Target, alpha-ketoglutarate-dependent dioxygenase AlkB (residues unprefixed): MSNQLFPIEGEILPTDGSAVLLPAFLDHITADDLLTELLGSLRWEEPQLMMFGKSVTEPRLSTWHADPGLNYTYSGLERIAQPWTTQLLHVRQLCETVTSHTFNGVLVNLYRNGSDHLGWHSDDEKVNGPEPIIASISLGADRRFDFRHRDTKEVVSTTLSHGSLLVMSGLSQKCWVHRLPKTPRLEQPRINLTFRHLFPQ

Starting antibody Fv (heavy chain H: and light chain L:, each numbered sequentially): VH: QVQLVQSGAEVKKPGASVKVSCKASGYISTYDEFEWVRQAPRQGLEWMGEIDYHLGRIRLNQKFKDRVTMTRDTSTSTVYMELSSLRSEDTAVYYCARTNIATNEQYWGQGTLVTVSS VL: DIVMTQTPLSLSVTPGQPASISCRSSQSLLTSGGDSFVYWYLHKPGQPPQLLIYEVSNRASGVPDRFSGSGSGTDFTLKISRVEAEDVGVYYCMQGTQPPNTFGGGTKVEIK

Co-folded model of the target and the binder:
């Protein structure tokens, strides 16, 4: 029996914030079309992060799309805003409707296969505000997604499936870290669209 | 070239306290956790606890809960471990370690010998 | 507290030969996602401990590929495919799944 005392429908976190999963948020046809289009049309870059004063290549591809001039810096490296595409604006609108929150940028990550991954982190950069609302769309291969509480070290896990929406809010970024671990022998790609609202400093 | 530099060896009497420092070089990210591990003579490694550098949150091994304090000073990039009510079995080398949980890179201090003798 | 039991207590190995070290936990270390937070360290005399393997099977940066980790649940193994002189020291497993973090008792590896 898990340590979860009173699960809320779709809610993953037992305490200290919210992470609600809506599987099938996009229908299968829409999700398939979007995956194909974004794989072929976006300008993928190898992301860098600053660690101990040197640049390190992260194990995934990414691109940043946002309102004009709204660049995004994380881990010490600046990402220049690409213009919104018709497809990304459409998905933004869907996320804005469901969350009743506005988004002015999206970080798009491509995990080419199961060897690409994301280590423990939070979306807690100062430009995201004190209690950010993050809307995360998944396309392509199912991947496991883990949360770990920063204080208690409790781990909760879910699977982010094709066409799903994960909405993180409240204390989720302050009190938890999350990761997308490697999946051995998985060959199929996954795209993640992580919509956020930046507050320029 | 990340370095953790610990304070020098100490000799203490039973009942006293010791405070060991661990100074970190370079940028300390929100993903850096510091922990303390000790090794008594002819014994294995023993985890004492950890501190989240930026938030100051600590988790302690309950074996030491009433005798250990862990703190940090962000102005000097230093974490501290203080062990009170010393006993002869507290004679050990005390290590600090720094782990970035996002990358799993880990660095250790050189160790601090604390000798407790009457 | 979770007890980590290492076997053997010591190994004497001819250079170039394999070595295998076992670690058993007093209770399952599986998380809900199926992973375990099990680590392997090498502690050489006069040096601080060095992380070799994190989360059961991932090699730390700079660790040669002759080191590998495996296991699940309660049983975990560190293998050295070809022991070299620089591999001498005491090896420890550690669990970080359930506080307090606990180390195994150690396995001394030495060259014949």
């Amino acid at each position: 029996m898990s340590n979860q005392l009173f699960p809320i429908e779709g809610e993953i976190l037992p305490t200290d914030g919210s992470a609600v999963l809506l599987p099938a948020f996009l229908d299968h046809i829409t999700a398939d079309d979007l995956l194909t289009e974004l794989l072929g049309s976006l300008r993928w870059e190898e992301p860098q992060l600053m660690m101990f004063g040197k640049s390190v290549t992260e194990p995934r591809l990414s691109t940043w799309h946002a309102d004009p001039g709204l660049n995004y810096t994380y881990s010490g490296l600046e990402r220049i805003a690409q213009p919104w595409t018709t497809q990304l604006l459409h998905v933004r609108q869907l996320c804005e409707t469901v969350t009743s929150h506005t988004f002015n940028g999206v970080l798009v990550n491509l995990y080419r296969n199961g060897s690409d991954h994301l280590g423990w982190h939070s979306d807690d950069e100062k430009v995201n505000g004190p209690e950010p609302i993050i809307a995360s769309i998944s396309l392509g291969a199912d991947r496991r997604f883990d949360f770990r509480h920063r204080d208690t070290k409790e781990v909760v896990s879910t699977t982010l499936s094709h066409g799903s929406l994960l909405v993180m809010s409240g204390l989720s970024q302050k009190c938890w870290v999350h990761r997308l671990p490697k999946t051995p022998r998985l060959e199929q790609p996954r795209i993640n669209l992580t919509f956020r609202h930046l507050f320029p400093q | 070239q990340v370095q953790l530099v610990q304070s020098g060896a100490e000799v203490k009497k039973p009942g006293a306290s010791v405070k060991v420092s661990c100074k970190a070089s370079g940028y300390i990210s929100t993903y850096d956790e510091f922990e303390w591990v000790r090794q008594a003579p002819r014994q294995g490694l023993e985890w004492m606890g950890e501190i989240d550098y930026h938030l100051g949150r600590i988790r302690l091994n309950q074996k030491f809960k009433d005798r250990v304090t862990m703190t940090r000073d962000t102005s000097t990039s230093t974490v501290y471990m203080e062990l009170s009510s010393l006993r002869s079995e507290d004679t050990a080398v005390y290590y600090c370690a720094r782990t970035n949980i996002a990358t799993n890179e880990q660095y250790w201090g050189q160790g601090t010998l604390v000798t407790v003798s009457s | 507290d979770i007890v980590m039991t290492q076997t053997p207590l010591s190994l004497s190995v001819t250079p170039g030969q394999p070595a295998s070290i076992s670690c058993r936990s007093s209770q399952s270390l599986l998380t809900s996602g199926g992973d375990s937070f099990v680590y392997w360290y090498l502690h050489k005399p006069g040096q601080p401990p060095q992380l070799l393997i994190y989360e059961v099977s991932n090699r730390a940066s700079g660790v040669p590929d002759r080191f590998s980790g495996s296991g699940s649940g309660t049983d975990f193994t560190l293998k050295i495919s070809r022991v070299e002189a620089e591999d001498v020291g005491v090896y420890y497993c550690m669990q970080g799944t359930q506080p307090p973090n606990t180390f195994g008792g150690g396995t001394k590896v030495e060259i014949k």

All structures and binding effects described here are computed predictions, not experimental measurements.

## Variant 1

Q: L:Glu55 in CDR-L2 forms a salt bridge with the target's Arg179. What does L:E55M do?

A: The variant is predicted to bind much worse, and the starting design remains the parent. No reliable complex emerges. Methionine has a similar reach but no charge, so losing the partner for Arg179 is the likely cause.

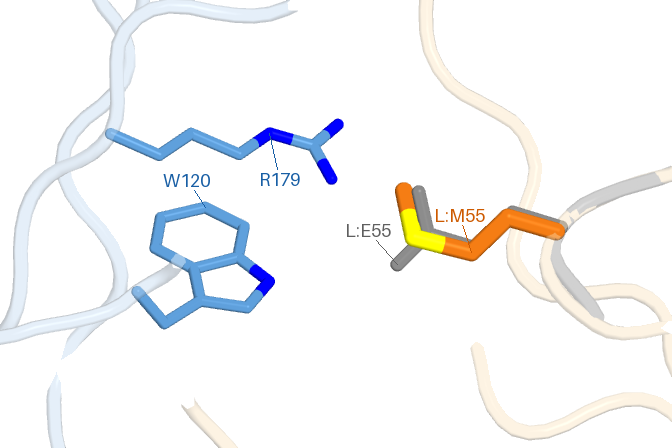
L:E55M overlaid on the parent's pose, with the old side chain gray, the new one orange, and target residues Trp120 and Arg179 blue. Only one of the repeated predictions is pictured each time, with dashes for its possible hydrogen bonds; the discussion ignores those that don't recur across predictions.

## Variant 2

Q: L:Asp35 in CDR-L1 pairs with Arg144 and Arg179 while lying near the acidic Asp146. How does L:D35R fare?

A: The calculation strongly disfavors it and leaves the binder's placement uncertain, so the parent stays. Arginine might complement Asp146, but repulsion from the target's arginines probably outweighs that.

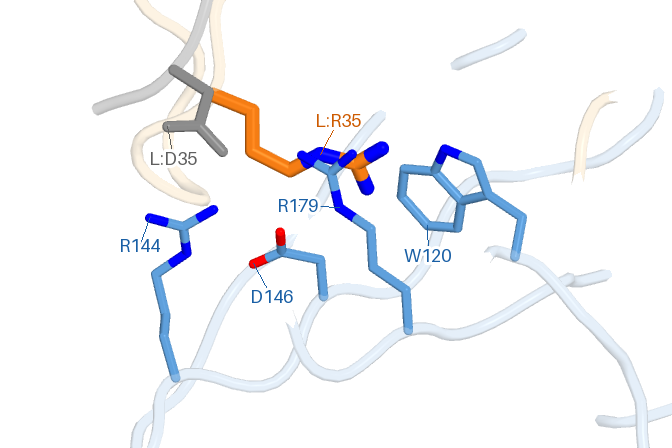
L:D35R overlaid on the parent's pose, beside Arg144, Asp146 and Arg179.

## Variant 3

Q: H:Leu55 in CDR-H2 has no consistent contact with the target. What follows from H:L55Y?

A: The modelled interaction gets stronger, and this variant becomes the parent. The tyrosine hydrogen-bonds to Asp124 and rests against Arg150, suggesting that its longer, hydroxyl-tipped side chain reaches surface that leucine leaves unused. Elsewhere, H:Arg57 gains a hydrogen bond to the Lys174 backbone, and L:Thr31 meets Val155.

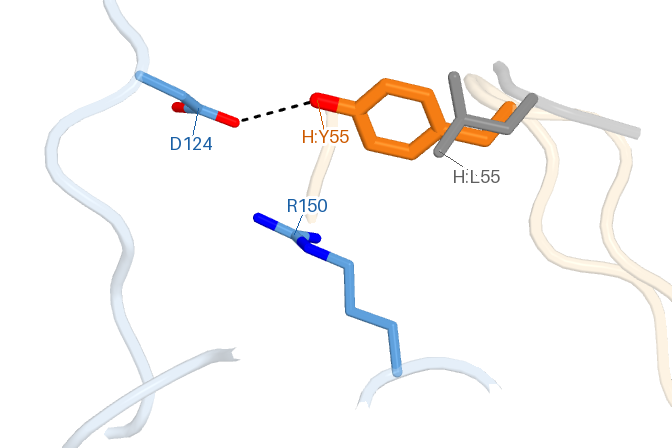
H:L55Y with Asp124 and Arg150.

## Variant 4

Q: H:His54 in CDR-H2 and L:Thr97 in CDR-L3 lack stable target contacts, while H:Ala102 in CDR-H3 grazes Gly119, Trp120 and His121. What is the effect of H:H54N/H:A102L/L:T97S?

A: The combination is predicted to be beneficial, and all three mutations carry forward. H:Leu102 sits against the target's Leu49 and Gly119, while H:Asn54 brushes Asp124 and L:Ser97 just reaches Lys153. New packing joins H:Tyr27 to Ser75, H:Tyr55 to Asp124 and L:Pro99 to Thr152. H:Glu33 loses its salt bridge to Lys153, and H:Arg57 loses its Asp151 packing and Lys174 hydrogen bond. Leucine may fill space that alanine leaves open, but no single mutation can be credited.

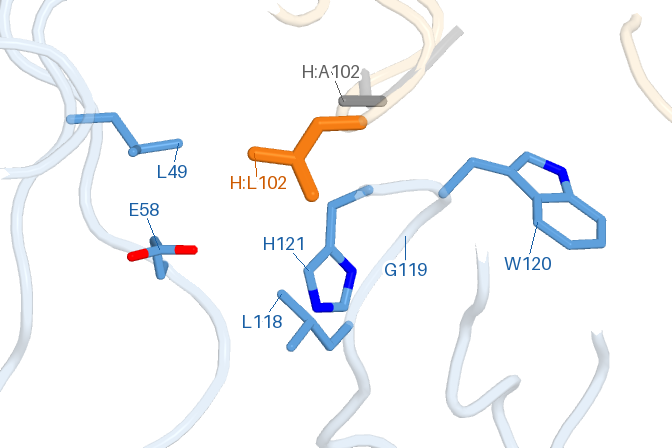
H:A102L among target residues including Leu49, Gly119, Trp120 and His121.

## Variant 5

Q: In this parent, H:Arg57 of CDR-H2 makes a salt bridge with Asp151. What happens with H:R57H?

A: The mutation is expected to hurt badly and is dropped. Its binding arrangement cannot be predicted with confidence. Histidine is shorter and mostly uncharged at neutral pH, so it probably cannot sustain the pairing with Asp151.

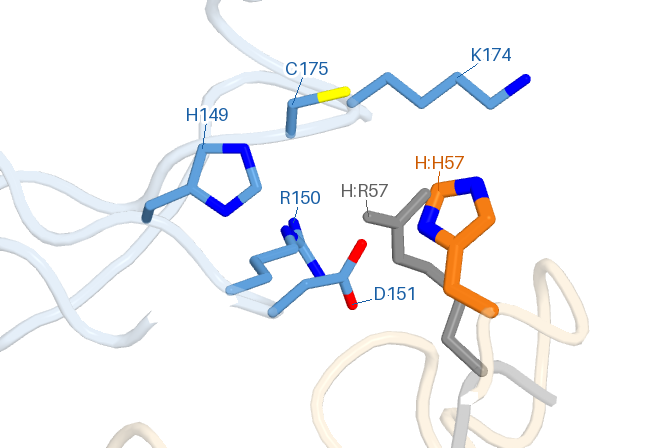
H:R57H near Arg150, Asp151 and Lys174.

## Variant 6

Q: H:Leu102 lies against the target's Leu49 and Gly119. How does H:L102V compare?

A: The modelled interaction gets much weaker, so leucine stays. Valine contacts Trp120 instead, and the binder shifts. H:Thr30 picks up Asp124 and Arg150, but the H:Glu50 salt bridge to Lys153 disappears, as does the packing of H:Tyr27 with Ser75 and H:Tyr55 with Arg150. The shorter, beta-branched valine seems unable to hold the loop in the same place.

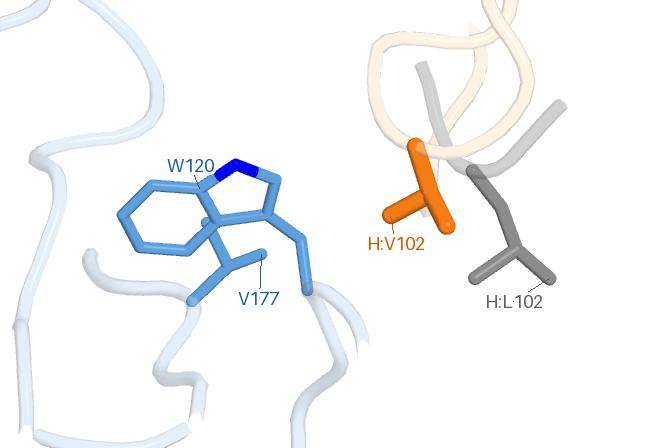
H:L102V with Trp120 and Val177, the parent overlaid on the new pose.

## Variant 7

Q: H:Tyr55 hydrogen-bonds to Asp124 and nestles among Asp124, Arg150 and Lys174. What does H:Y55K change?

A: This variant is predicted to bind worse, and tyrosine is retained. Lysine forms a salt bridge with Asp124 but lacks the ring's packing. H:Arg57 now presses against the like-charged Arg150, and H:Arg59 loses its hydrogen bond to that residue's backbone, although H:Ile101 gains a backbone bond with Trp120. A neutral ring probably suits this partly basic patch better than another positive charge.

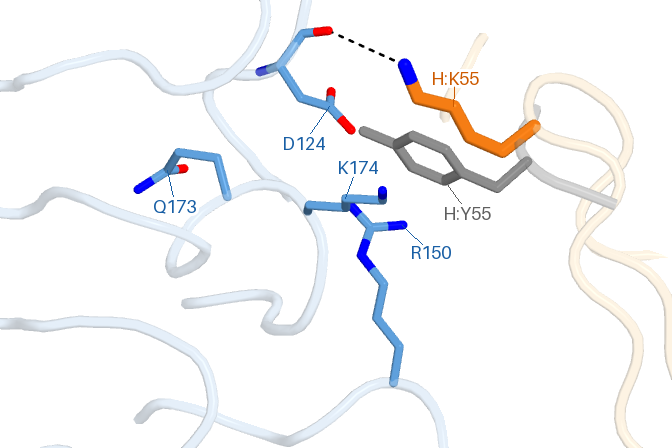
H:Y55K with Asp124, Arg150, Gln173 and Lys174.

## Variant 8

Q: H:Tyr31 in CDR-H1 contacts His121, H:Arg57 pairs with Asp151, and H:Ile101 in CDR-H3 leans on Trp120. What comes of H:Y31S/H:R57H/H:I101Y?

A: The set is heavily disfavored by the calculation and is discarded, with no dependable structure to inspect. H:R57H alone is already predicted to be very deleterious and could account for the result, so the other two mutations cannot be judged.

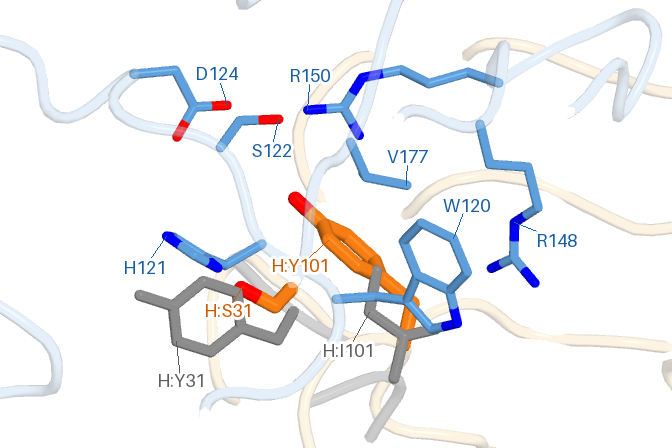
H:Y31S/H:I101Y overlaid on the parent's pose, near Trp120, His121 and Val177.

## Variant 9

Q: L:Gly33 in CDR-L1 hydrogen-bonds through its backbone to Arg144 and Ser157. What does adding a side chain with L:G33N do?

A: It is predicted to be neutral, and the parent keeps glycine. Asparagine lies along Arg144 and hydrogen-bonds to Asp146 and Ser157, while H:Ile101 gains contact with Val177. The new interactions may simply replace what the glycine backbone provides.

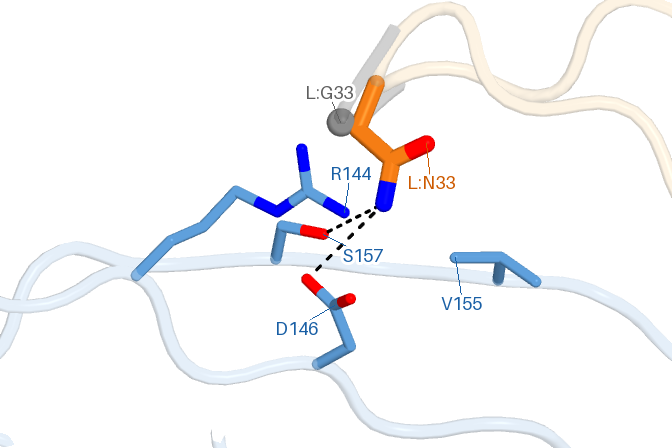
L:G33N with Arg144, Asp146, Val155 and Ser157.

## Variant 10

Q: L:Glu55 now has a hydrogen bond to Trp120 as well as its salt bridge to Arg179. How does L:E55A turn out?

A: Predicted binding is far worse, so glutamate stays. Alanine makes no lasting target contact, and the binder shifts, with the same gains and losses elsewhere as in variant 6. Since both methionine and alanine fare poorly, the carboxylate probably matters more than side-chain size.

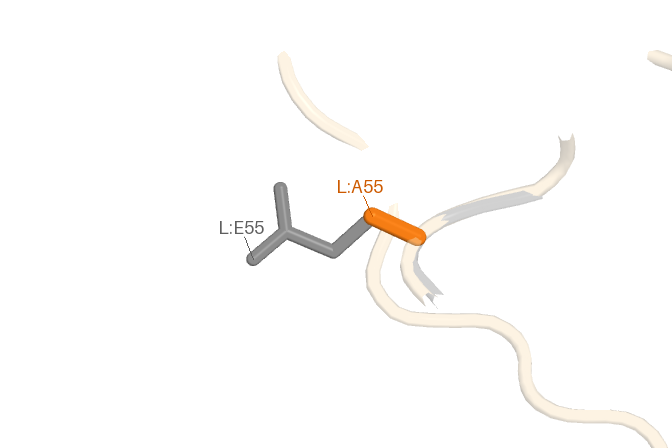
L:E55A with the parent overlaid on the new pose and no target residue close enough to draw.

## Variant 11

Q: H:Tyr31 rests against His121. What is the result of H:Y31E?

A: The mutation is expected to help and joins the parent. Glutamate keeps the His121 contact, H:Thr30 gains a hydrogen bond to Asp124, and H:Ile101 reaches Val177. The new charge lies near Asp124 and Glu125, which would ordinarily repel it. Its own contacts therefore do not explain the gain, which may be indirect.

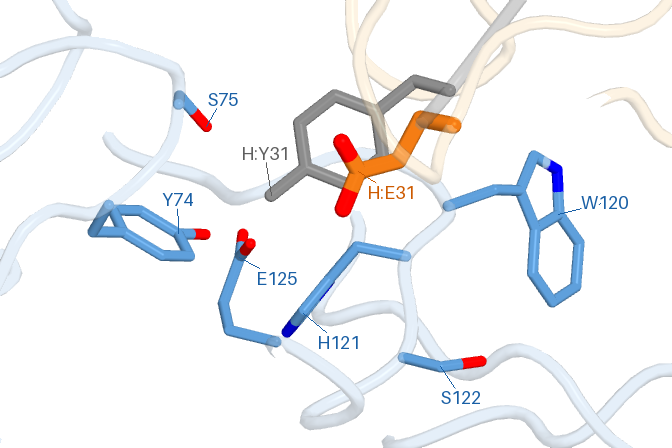
H:Y31E near Trp120, His121, Ser122 and Glu125.

## Variant 12

Q: H:Arg59 in CDR-H2 lies against Arg150 and Asp151, near Lys153, with a hydrogen bond to the Arg150 backbone and a salt bridge to Asp151. L:Gly33 hydrogen-bonds to Arg144 and Ser157, and L:Asp35 pairs with Arg144 and Arg179. What does H:R59T/L:G33Y/L:D35P do?

A: It is predicted to be strongly deleterious and is not kept. The calculation settles on no trustworthy complex. Removing salt bridges from both chains is a plausible cause, and proline may distort CDR-L1, but the contributions cannot be separated.

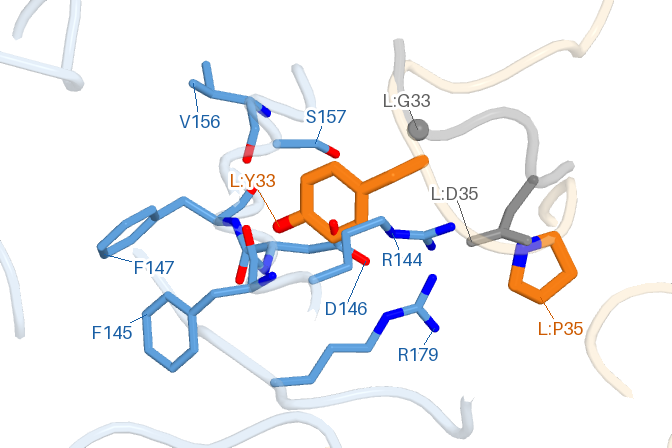
L:G33Y/L:D35P overlaid on the parent's pose, near Arg144, Asp146, Ser157 and Arg179.

## Variant 13

Q: H:Glu31 contacts His121. In CDR-H3, H:Glu105 lies against Met51 and Phe52, and H:Gln106 skims Phe52. How does H:E31A/H:E105Q/H:Q106E fare?

A: The modelled interaction is about as strong as before, and the parent stands. H:Ala31 and H:Glu106 have no consistent partners, and H:Gln105 only brushes Met51 and Val56. Asp124 trades its hydrogen bond with H:Tyr55 for one with H:Asn54 and gains packing from H:Thr30, while H:Arg57 approaches the like-charged Lys174. Either the lost contacts matter little or the changes offset one another.

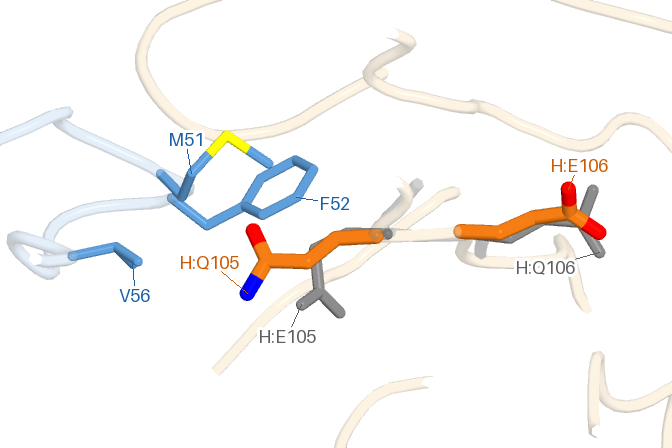
H:E105Q/H:Q106E with Met51, Phe52 and Val56.

## Variant 14

Q: The L:Gly33 backbone hydrogen-bonds to Arg144 and Ser157. What happens with L:G33D?

A: The variant is predicted to bind much worse, so glycine remains. No reliable placement is available to show why. Because the similarly sized asparagine is tolerated, charge is the likely problem: the carboxylate could be repelled by the target's Asp146 and the binder's own L:Asp35.

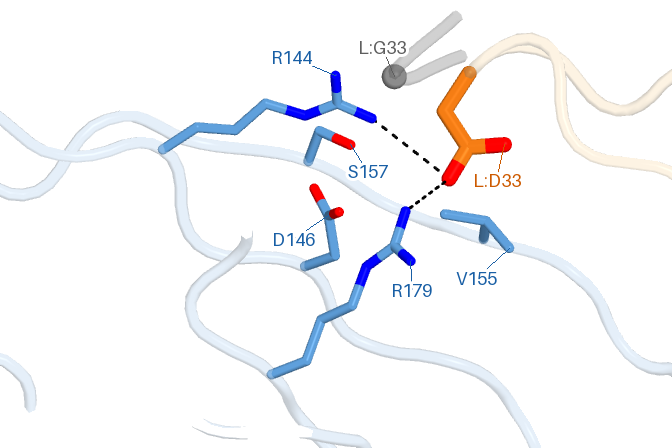
L:G33D near Arg144, Asp146, Ser157 and Arg179.

## Variant 15

Q: L:Ser97 makes only glancing contact with Thr152 and Lys153. What is the effect of L:S97R?

A: The calculation neither favors nor disfavors it, and serine is kept. Arginine lightly touches the same residues and Glu154 without forming a salt bridge, while H:Thr30 loses its hydrogen bond to Asp124. This position appears peripheral enough to accept quite different side chains.

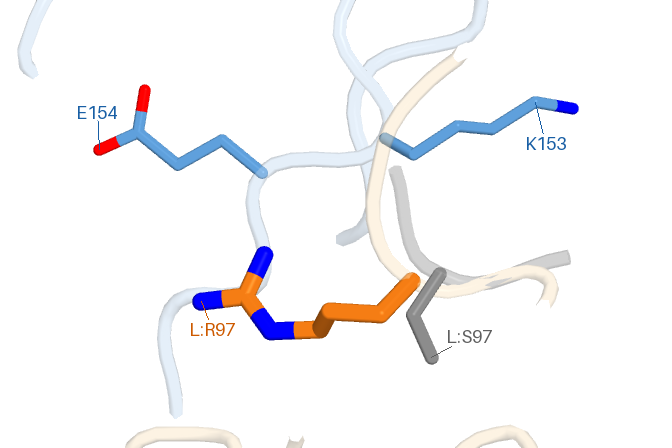
L:S97R with Lys153 and Glu154.

## Variant 16

Q: H:Asn54 is just within reach of Asp124. What does H:N54Y bring?

A: Predicted binding is essentially unchanged, and the mutation is not adopted. Tyrosine hydrogen-bonds to the Asp124 backbone, while H:Thr30 gives up its bond to that residue. The exchange may leave no net gain.

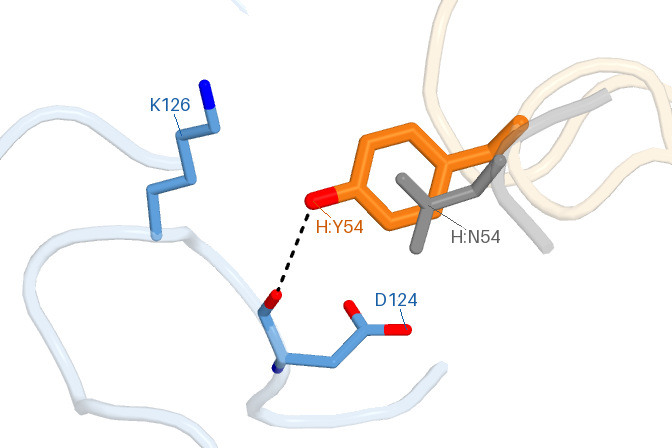
H:N54Y with Asp124 and Lys126.

## Variant 17

Q: H:Tyr107 in CDR-H3 sits against Phe52. How does H:Y107D compare?

A: It is expected neither to help nor to hurt, so the parent stays. Aspartate still contacts Phe52. H:Glu105 gains a salt bridge to Lys54 and contact with Val56, and H:Ile101 forms a backbone hydrogen bond with Trp120. The ring seems dispensable, perhaps because these adjustments compensate.

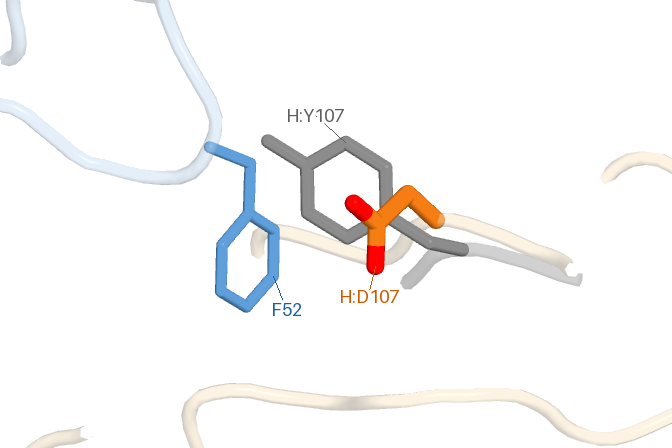
H:Y107D with Phe52.

## What the predictions favor

The best design overall is variant 11, which carries H:Y31E/H:H54N/H:L55Y/H:A102L/L:T97S and is predicted to bind much better than the starting Fv.

Final sequence: VH: QVQLVQSGAEVKKPGASVKVSCKASGYISTEDEFEWVRQAPRQGLEWMGEIDYNYGRIRLNQKFKDRVTMTRDTSTSTVYMELSSLRSEDTAVYYCARTNILTNEQYWGQGTLVTVSS VL: DIVMTQTPLSLSVTPGQPASISCRSSQSLLTSGGDSFVYWYLHKPGQPPQLLIYEVSNRASGVPDRFSGSGSGTDFTLKISRVEAEDVGVYYCMQGSQPPNTFGGGTKVEIK

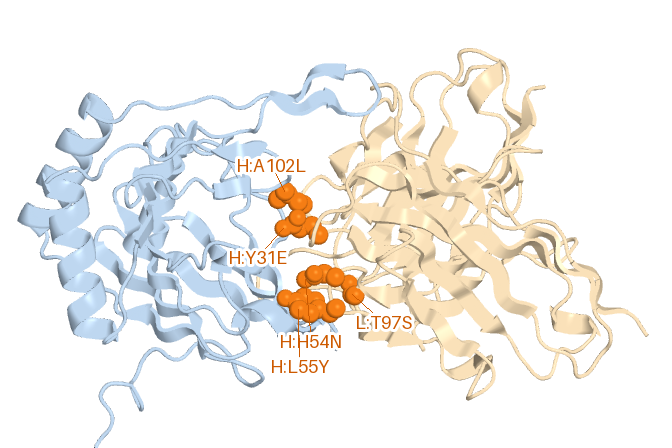
The whole final complex, with the target pale blue, the binder pale orange and the side chains that differ from the start as orange spheres.

The predictions favor a binder that matches AlkB's charges patch by patch. On the light chain, that means acidic L:Asp35 facing Arg144 and Arg179, and acidic L:Glu55 facing Arg179 and Trp120. On the heavy chain, it means a long, basic H:Arg57 facing Asp151. H:Arg59 also pairs with Asp151, and H:Glu50 with Lys153, though neither is tested alone.

For packing, the calculation prefers an aromatic, hydrogen-bonding H:Tyr55 among Asp124, Arg150 and Lys174. It also prefers a hydrophobic side chain with the reach of H:Leu102, which in the final model lies against Leu118 and Gly119 and shares a backbone hydrogen bond with Trp120. H:Ile101 and L:Phe37 add nonpolar contact around Trp120. Glutamate is favored over tyrosine at H:31, although its charge may not be essential, and H:54, H:107 and L:97 leave room for variation.

The changes to avoid, by these predictions, are removing or reversing the charges at L:35, L:55 and H:57, shortening H:102 to valine, and placing lysine at H:55 or aspartate at L:33, where the nearby target surface carries both signs of charge.